A leucine on a helix of the YciI family protein from Telluribacter lay at the heart of the site studied here, with an arginine one turn further along and an acidic loop nearby. The binder was a nanobody. All structures and binding effects described here were computed, not measured.

Target sequence: MLYVIHAYDYTDEQALQRRLEVRPQHLETVRQLKADGHFVIGGALLSPDDQMIGSMMVVDFADETSLRQWLDHDPYVQGRVWEKIDVKPFREAKV

Starting nanobody: QVQLQESGGGLVQAGGSLRLSCAASGNISSLGYMGWYRQAPGKEREFVAAINTRGDTYYADSVKGRFTISRDNAKNTVYLQMNSLKPEDTAVYYCASEVLGYWGQGTQVTVSS

Predicted structure:
């Protein structure tokens, strides 16, 4: 099942610093997710001023429960980078 | 594909200076944040410095005031000027971007006391 994830960063003065500091661990987790066949596409959401303010990912998991369990171990969750995580089932348009 | 190539590492005595370069093969403006991370023997990779496309800079506390990151979009290159080097700065330094999810070989910096 495809899921789209919109994650929104904290907005305090140190939020971007925390994102930059834990990003290597986050990218390793995503690289492993891709190697396991669960990752479709993802990246940083940007403000109009080119600041990283969140993340979007499209992933393939059996159900939302298994996805939520995986997300709980993401360095951006554990490191207080992502404040809120929205998960929706997703169907790709064929164009 | 855009690739990143680090250079400028070497052996230097404590108190000395080095300048690292990260050249991108392609349009650096599409790479977003550019930065430097380092990994010392037996330690995890840690954040050093970053710069966005507008020139705003960010530094780890351990290097603030000693290191300066800069960006030359015309040359598709990011620089790390490292002054007042300490033995604790000894590490392999890796260039990274917002969009590239892999690490190159890095460049070795060794600071002797």
């Amino acid at each position: 099942m495809l899921y789209v994830i919109h994650a929104y960063d904290y907005t305090d003065e140190q939020a971007l610093q925390r994102r930059l500091e834990v990003r290597p661990q986050h990218l390793e987790t995503v690289r492993q997710l891709k190697a396991d066949g669960h990752f479709v596409i993802g990246g940083a959401l940007l403000s109009p001023d080119d600041q990283m303010i969140g993340s979007m990912m499209v992933v393939d998991f059996a159900d939302e429960t298994s996805l939520r369990q995986w997300l709980d171990h993401d360095p951006y969750v554990q490191g207080r980078v992502w404040e809120k995580i929205d998960v929706k089932p997703f169907r790709e348009a064929k164009v | 594909q855009v690739q990143l190539q680090e250079s400028g590492g070497g052996l230097v005595q404590a108190g000395g200076s080095l300048r690292l370069s990260c050249a991108a093969s392609g349009n650096i403006s599409s790479l977003g944040y550019m930065g430097w991370y380092r990994q010392a023997p037996g330690k995890e990779r840690e954040f050093v410095a970053a710069i966005n496309t507008r020139g705003d800079t960010y530094y780890a506390d351990s290097v603030k005031g000693r290191f300066t990151i800069s960006r030359d979009n015309a040359k598709n290159t990011v620089y790390l000027q490292m002054n007042s080097l300490k033995p604790e700065d000894t590490a392999v330094y890796y260039c990274a971007s917002e969009v590239l999810g892999y690490w190159g070989q890095g460049t070795q910096v060794t600071v002797s006391s």

Numbering runs sequentially along each chain, not by an antibody scheme. That leucine, target Leu20, initially met binder Tyr37, Phe47, Ala50 and Tyr58. The binder's CDR2 loop reached target Asp49 and Asp50, and its CDR3 backbone hydrogen-bonded to target Arg23. Each trial mutated the best design so far, called the reference.

Trial 1 made Arg54→Asn + Tyr58→Ser + Tyr59→Leu in CDR2, and predicted affinity fell sharply relative to the reference. The original residues had supplied, respectively, a salt bridge to target Asp49, packing against target Leu16 and Leu20, and a backbone hydrogen bond to target Gln17. The variant could not be placed reliably, and no one mutation could be blamed.

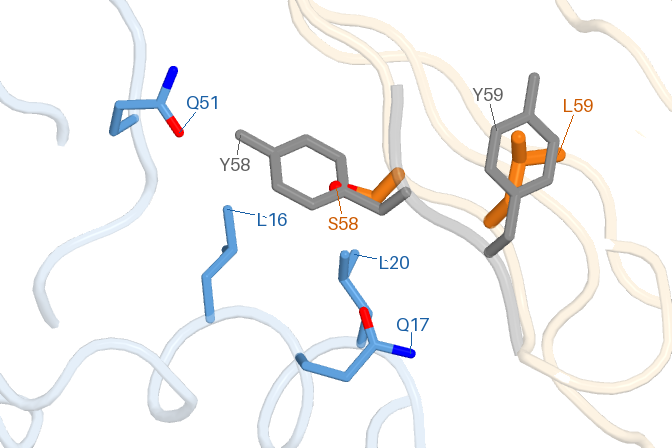
Tyr58→Ser and Tyr59→Leu near target Leu16, Gln17 and Leu20, with old side chains gray, new ones orange and target residues blue. In every panel, a dashed line is a polar contact in that particular model; some don't hold up in repeat predictions, and the text doesn't count them.

In trial 2, Thr53→Ile was predicted to strongly disfavor complex formation. This CDR2 threonine had hydrogen-bonded to target Asp50. No trustworthy pose emerged, but isoleucine has no hydroxyl to offer a carboxylate, which plausibly explained the loss.

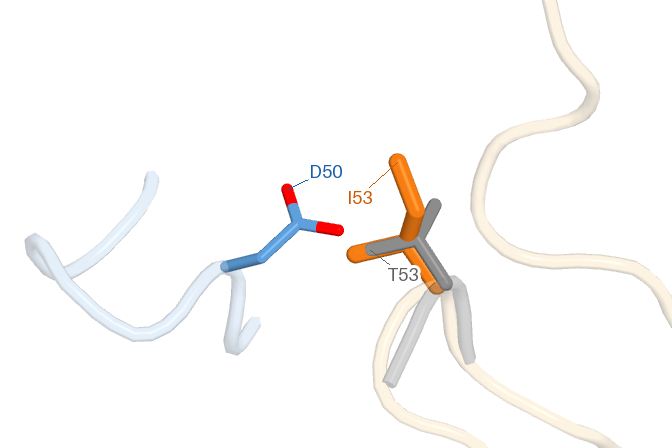
Thr53→Ile beside target Asp50, with the variant laid onto the earlier pose.

In trial 3, the predicted affinity conferred by Glu98→Met trailed that of the reference. The CDR3 glutamate had rested against target Met52 and bonded through its backbone to target Arg23. The variant's binding geometry was uncertain, leaving the cause open.

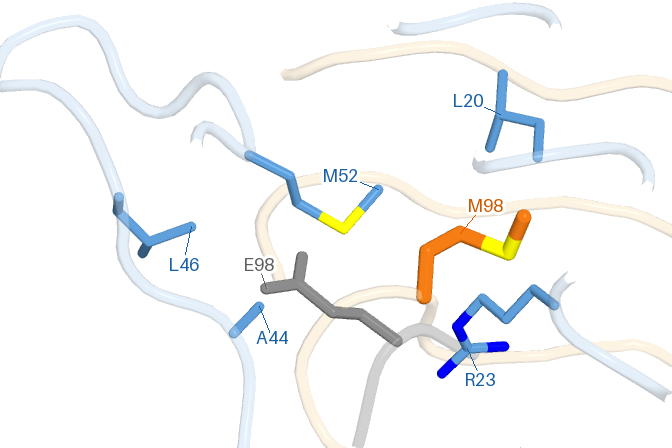
Glu98→Met near target Leu20, Arg23 and Met52.

For trial 4's Tyr58→Ile + Glu98→Phe + Leu100→Phe variant, computed affinity stayed about level. Binder Ile58 met target Leu16 and Gln17, while binder Phe100 only grazed target Arg23. Binder Phe98 kept the backbone bond and lay against target Leu20 and Arg23, so glutamate was replaceable in this combination.

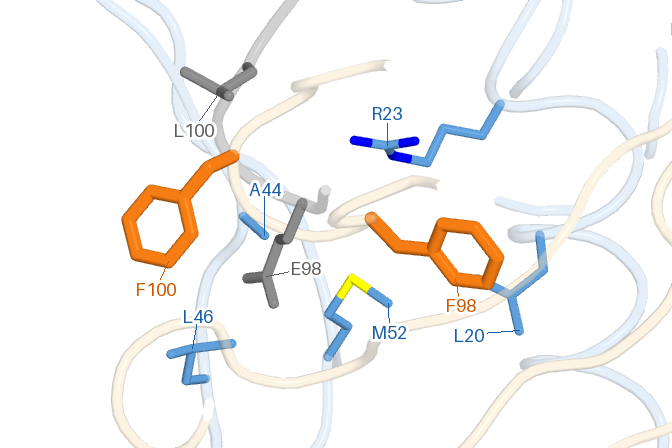
Glu98→Phe and Leu100→Phe near target Leu20, Arg23 and Met52.

In trial 5, Ala50→Val + Tyr58→Gln was expected to heavily disfavor complex formation. Both CDR2 positions had touched target Leu20. Crowding by valine or a polar amide beside that leucine might have been responsible, but no dependable pose was available to tell.

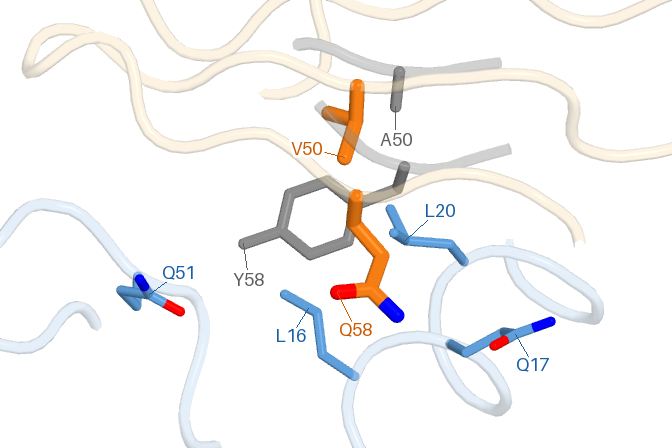
Ala50→Val and Tyr58→Gln near target Leu16, Gln17 and Leu20.

In trial 6, the modelled affinity conferred by Tyr58→Val exceeded that of the reference, and the mutation was kept. Valine retained tyrosine's contacts with target Leu16 and Leu20 and added target Gln17, which also gained a hydrogen bond from binder Asp61. Although binder Ala50 lost contact with target Leu20, a compact hydrophobic side chain apparently suited this helix better.

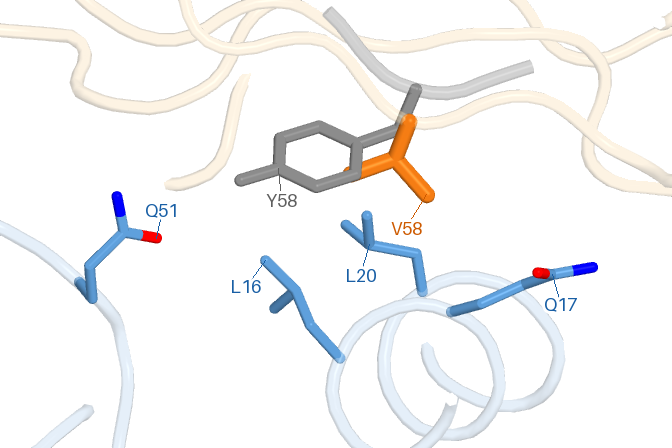
Tyr58→Val near target Leu16, Gln17 and Leu20.

With Arg54→Tyr + Asp56→Pro + Gly101→Tyr in trial 7, predicted affinity held roughly steady. The salt bridge to target Asp49 and hydrogen bonds to target Gln51 and Arg31 disappeared. Binder Tyr54 instead leaned on target Asp49 and Asp50, and binder Tyr101 on target Leu27, so new packing may have offset lost polar contacts.

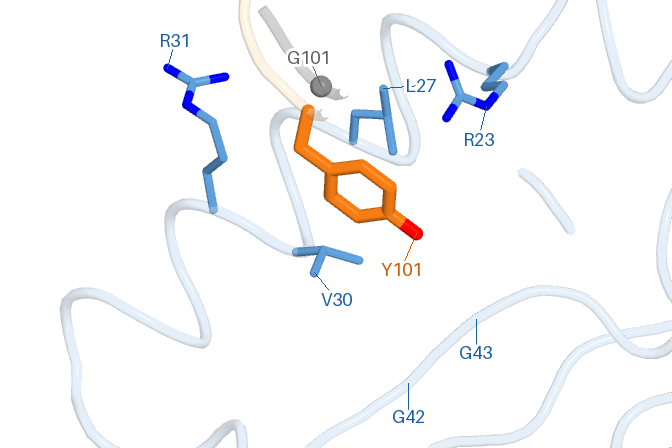
Gly101→Tyr near target Arg23, Leu27 and Arg31.

In trial 8, Arg54→Glu + Tyr59→His was predicted to strongly disfavor complex formation. The salt bridge to target Asp49 and the backbone bond to target Gln17 both dwindled to glancing contacts. Repulsion between the new glutamate and that aspartate was a likely contributor, though it was not tested alone.

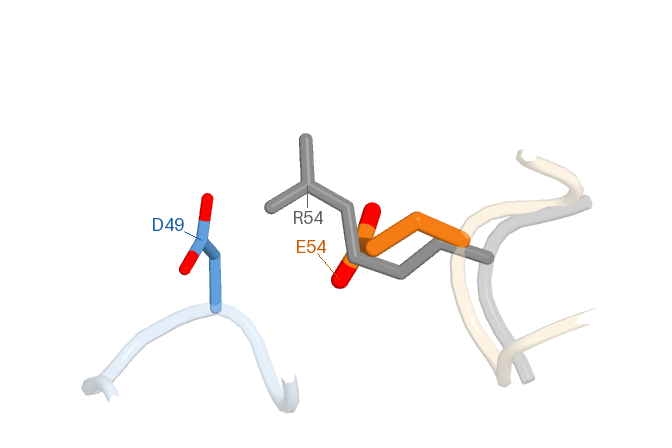
Arg54→Glu beside target Asp49.

In trial 9, the computed affinity conferred by Tyr33→Phe trailed the reference's by a wide margin. This CDR1 ring still touched target Leu16 and gained other contacts, but its hydrogen bond to target Gln51 vanished. Binder Asp56, Glu98 and Gly101 also lost contacts, suggesting that the hydroxyl helped seat this version of the interface.

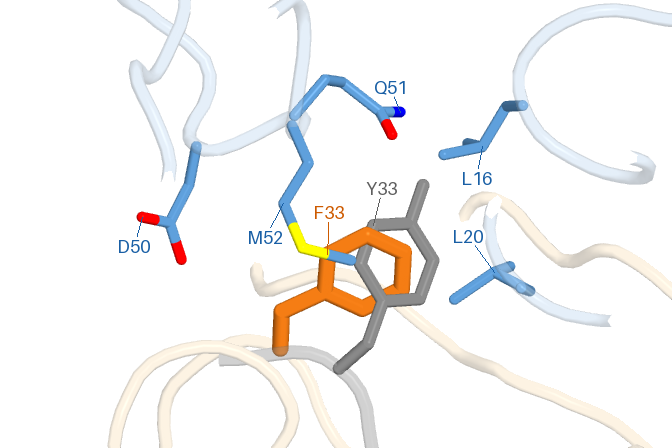
Tyr33→Phe near target Leu16, Asp50, Gln51 and Met52.

For trial 10's Tyr33→Thr + Gly101→Gln variant, predicted affinity fell. The small threonine gave up tyrosine's contacts with target Leu16 and Gln51 and only brushed target Asp50. Glutamine lost glycine's backbone bond to target Arg31 and found no lasting partner. Contacts gained elsewhere apparently did not compensate.

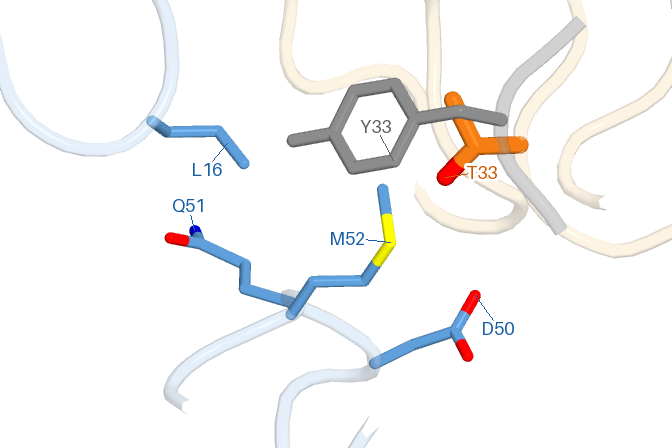
Tyr33→Thr near target Leu16, Asp50 and Gln51.

In trial 11, Arg54→Asp + Tyr59→Gln + Leu100→Phe likely disfavored complex formation, according to the prediction. Another acid replaced the salt bridge to target Asp49, and target Gln17 lost its bonds to binder positions 59 and 61. The CDR3 phenylalanine, like the leucine before it, merely skimmed the target.

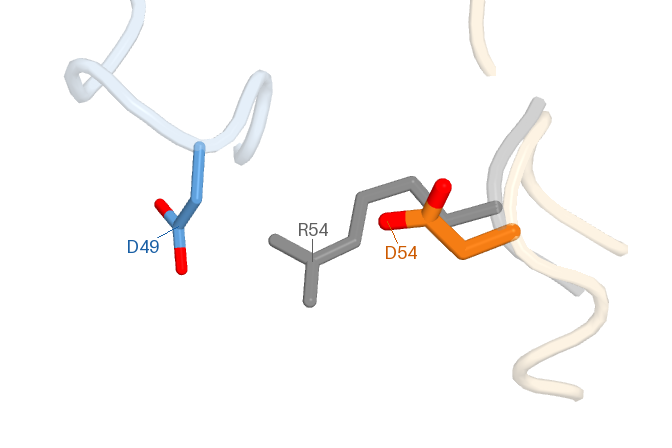
Arg54→Asp beside target Asp49.

In trial 12, the expected affinity conferred by Asn52→Lys + Val58→Thr + Gly101→Tyr lagged far behind the reference's. Lysine bonded to target Gln51, while binder Asp56 lost that partner, and tyrosine reached target Leu27. Threonine, shaped like valine but polar, let go of target Leu16. Since the same tyrosine had been tolerated in trial 7, the CDR2 mutations were the likelier causes.

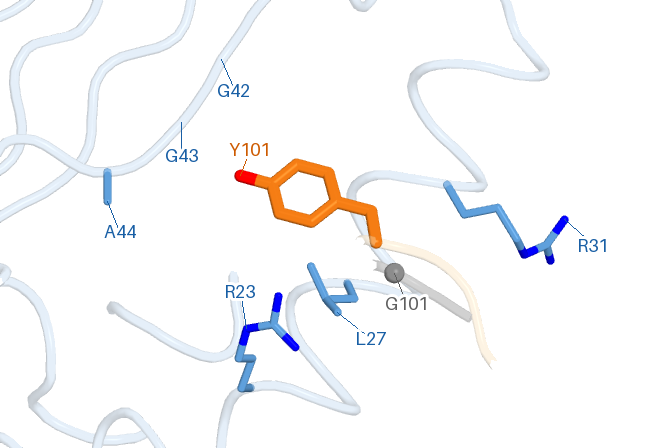
Gly101→Tyr with target Arg23, Leu27 and Arg31.

For Tyr59→His + Leu100→Trp in trial 13, modelled affinity dropped below the reference. Where leucine had made little contact, tryptophan lay against target Leu27, Val30 and Phe39, but histidine lost the backbone bond to target Gln17. Added hydrophobic contact did not guarantee a better design.

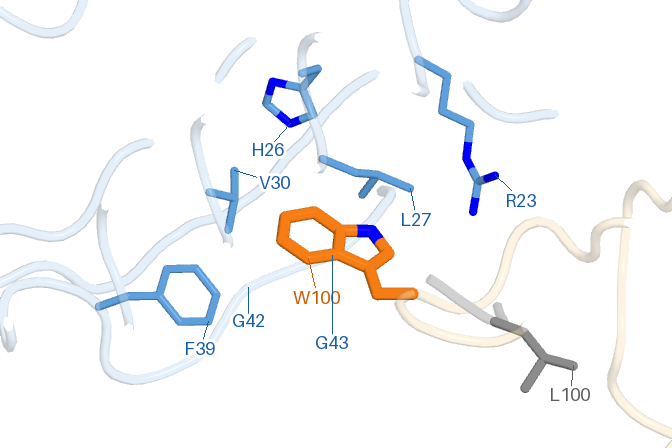
Leu100→Trp near target Leu27, Val30 and Phe39.

In trial 14, Val58→Tyr + Glu98→Met + Gly101→Asp was computed to greatly disfavor complex formation. These positions had engaged the target from Leu16 to Arg31, and no reliable pose showed what survived. The set both reversed trial 6's gain and repeated trial 3's unfavorable methionine.

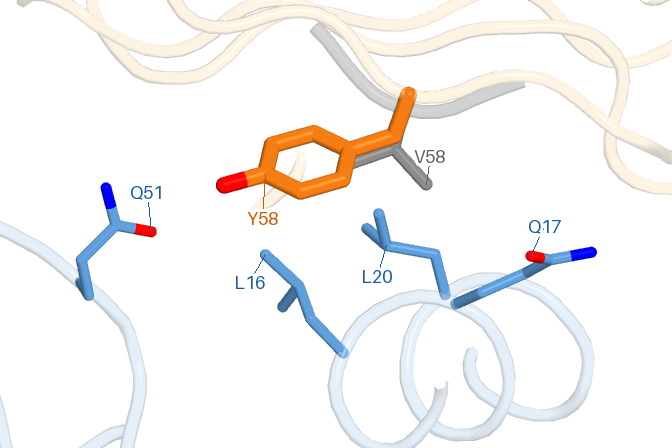
Val58→Tyr near target Leu16, Gln17 and Leu20, with the variant laid onto the earlier pose.

In trial 15, the predicted affinity conferred by Asp56→Ser + Gly101→Val surpassed that of the reference, and both were carried forward. Serine kept the bond to target Gln51 while removing a negative charge near the acidic loop, perhaps helping binder Asn52 form its new bonds to the backbone of target Asp49 and Asp50. Valine traded glycine's bond to target Arg31 for contact with target Leu27. Binder Tyr33 and Tyr59 lost their hydrogen bonds. Either mutation could have driven the gain.

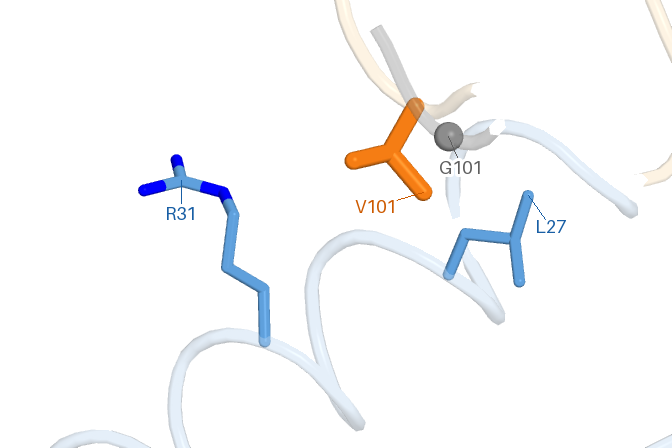
Gly101→Val near target Leu27 and Arg31.

For trial 16's Tyr33→Phe + Val99→Ser + Leu100→Gly variant, computed affinity rose, making it the reference. Two previously unengaged CDR3 positions joined in: Ser99 nestled against target Arg23 and Pro24, and the Gly100 backbone bonded to target Arg31. Binder Glu98 gained a salt bridge to target Arg23, although binder Val101 left target Leu27. Phenylalanine kept target Met52 and shifted from target Leu16 to Leu20. Unlike in trial 9, the tyrosine had no hydrogen bond left to lose, which may have made its replacement tolerable.

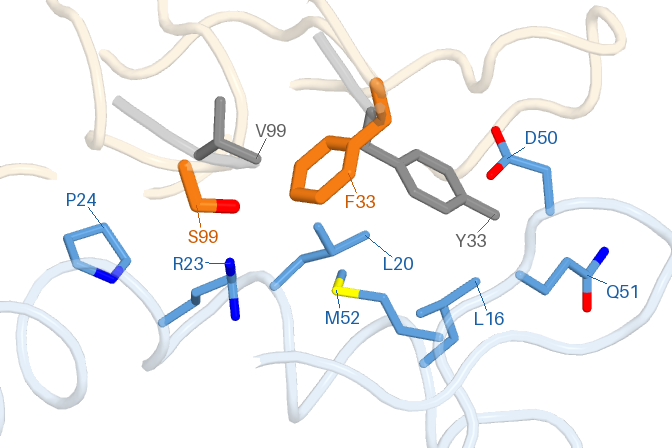
Tyr33→Phe and Val99→Ser near target Leu20, Arg23, Pro24 and Met52.

In trial 17, Ser99→Thr was predicted to disfavor complex formation. The residue lost its hold on target Arg23 and Pro24, and the neighboring binder Glu98 salt bridge and Gly100 backbone bond went too. One extra methyl group seemed enough to unsettle this stretch of CDR3.

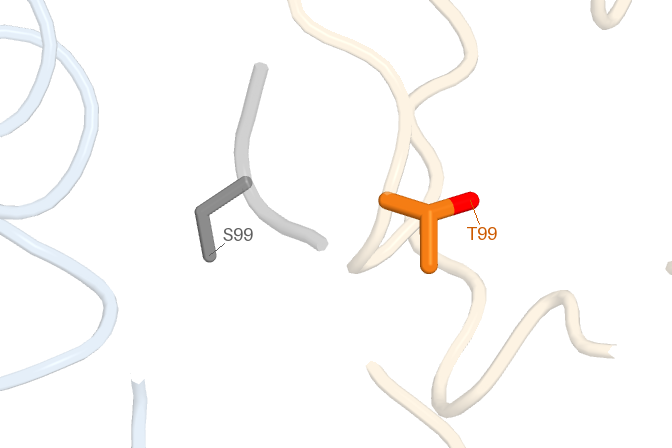
Ser99→Thr, with the old binder laid onto the new pose and no target residue close enough to draw.

In trial 18, the modelled affinity conferred by Arg54→Ile + Ser56→Asn + Tyr59→Thr roughly equaled that of the reference. Isoleucine stayed against target Asp49, asparagine lost serine's bond to target Gln51, and position 59 remained marginal. Binder Asn52 gained packing against target Asp50, but the contacts did not clearly explain the tie.

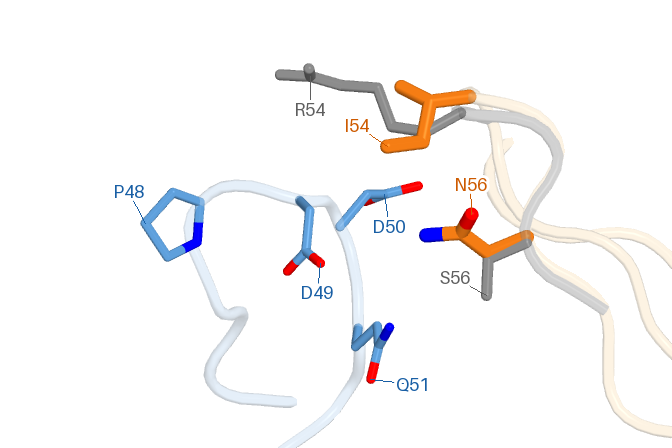
Arg54→Ile and Ser56→Asn near target Pro48, Asp49, Asp50 and Gln51.

For Arg54→Ile alone in trial 19, predicted affinity stayed about level, and the reference was retained. By then, arginine had been bonding to the backbone of target Pro48 rather than forming a salt bridge. Isoleucine dropped that bond but preserved contact with target Asp49, suggesting that positive charge was dispensable here.

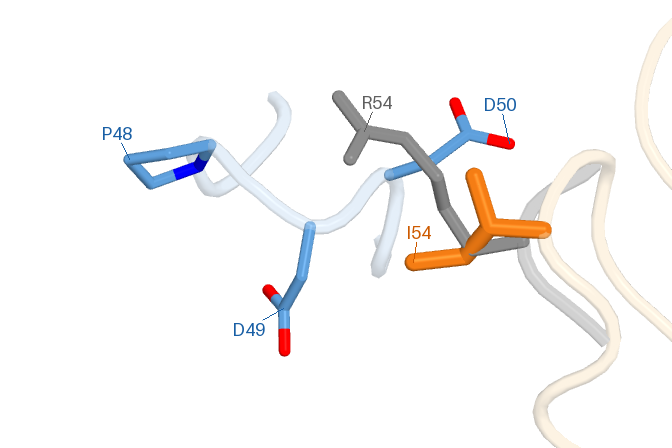
Arg54→Ile near target Pro48, Asp49 and Asp50.

The best design came from trial 16 and carried Tyr33→Phe + Asp56→Ser + Tyr58→Val + Val99→Ser + Leu100→Gly + Gly101→Val. It was predicted to bind far better than the starting nanobody, with a confidently modelled interface.

Final nanobody: QVQLQESGGGLVQAGGSLRLSCAASGNISSLGFMGWYRQAPGKEREFVAAINTRGSTVYADSVKGRFTISRDNAKNTVYLQMNSLKPEDTAVYYCASESGVYWGQGTQVTVSS

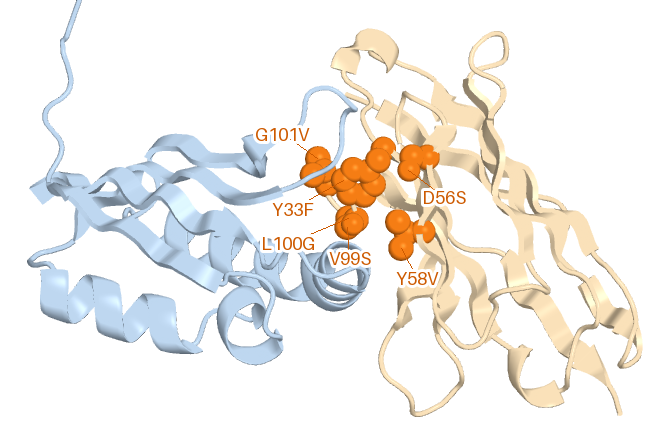
The final complex, with the target pale blue, the binder pale orange and side chains that differ from the start as orange spheres.

Against this target, the predictions favored hydrophobic cover for the helix. Binder Phe33, Phe47, Ala50 and a compact Val58 surrounded target Leu20, while binder Tyr37 and Trp103 covered target Pro24. At the acidic loop they favored small, neutral hydrogen-bonding side chains: binder Asn52, Ser56 and especially Thr53. Binder position 54 accepted arginine or isoleucine. In CDR3 they favored Glu98 paired with target Arg23, followed by a small Ser99 and a Gly100 whose backbone reached target Arg31.

The single mutations argued against isoleucine at binder position 53, methionine at 98, threonine at 99, and removing the Tyr33 hydroxyl while it still bonded to target Gln51. Less certainly, because they appeared only in combinations, the predictions also discouraged acids at binder position 54 and small or flexible polar side chains at 58.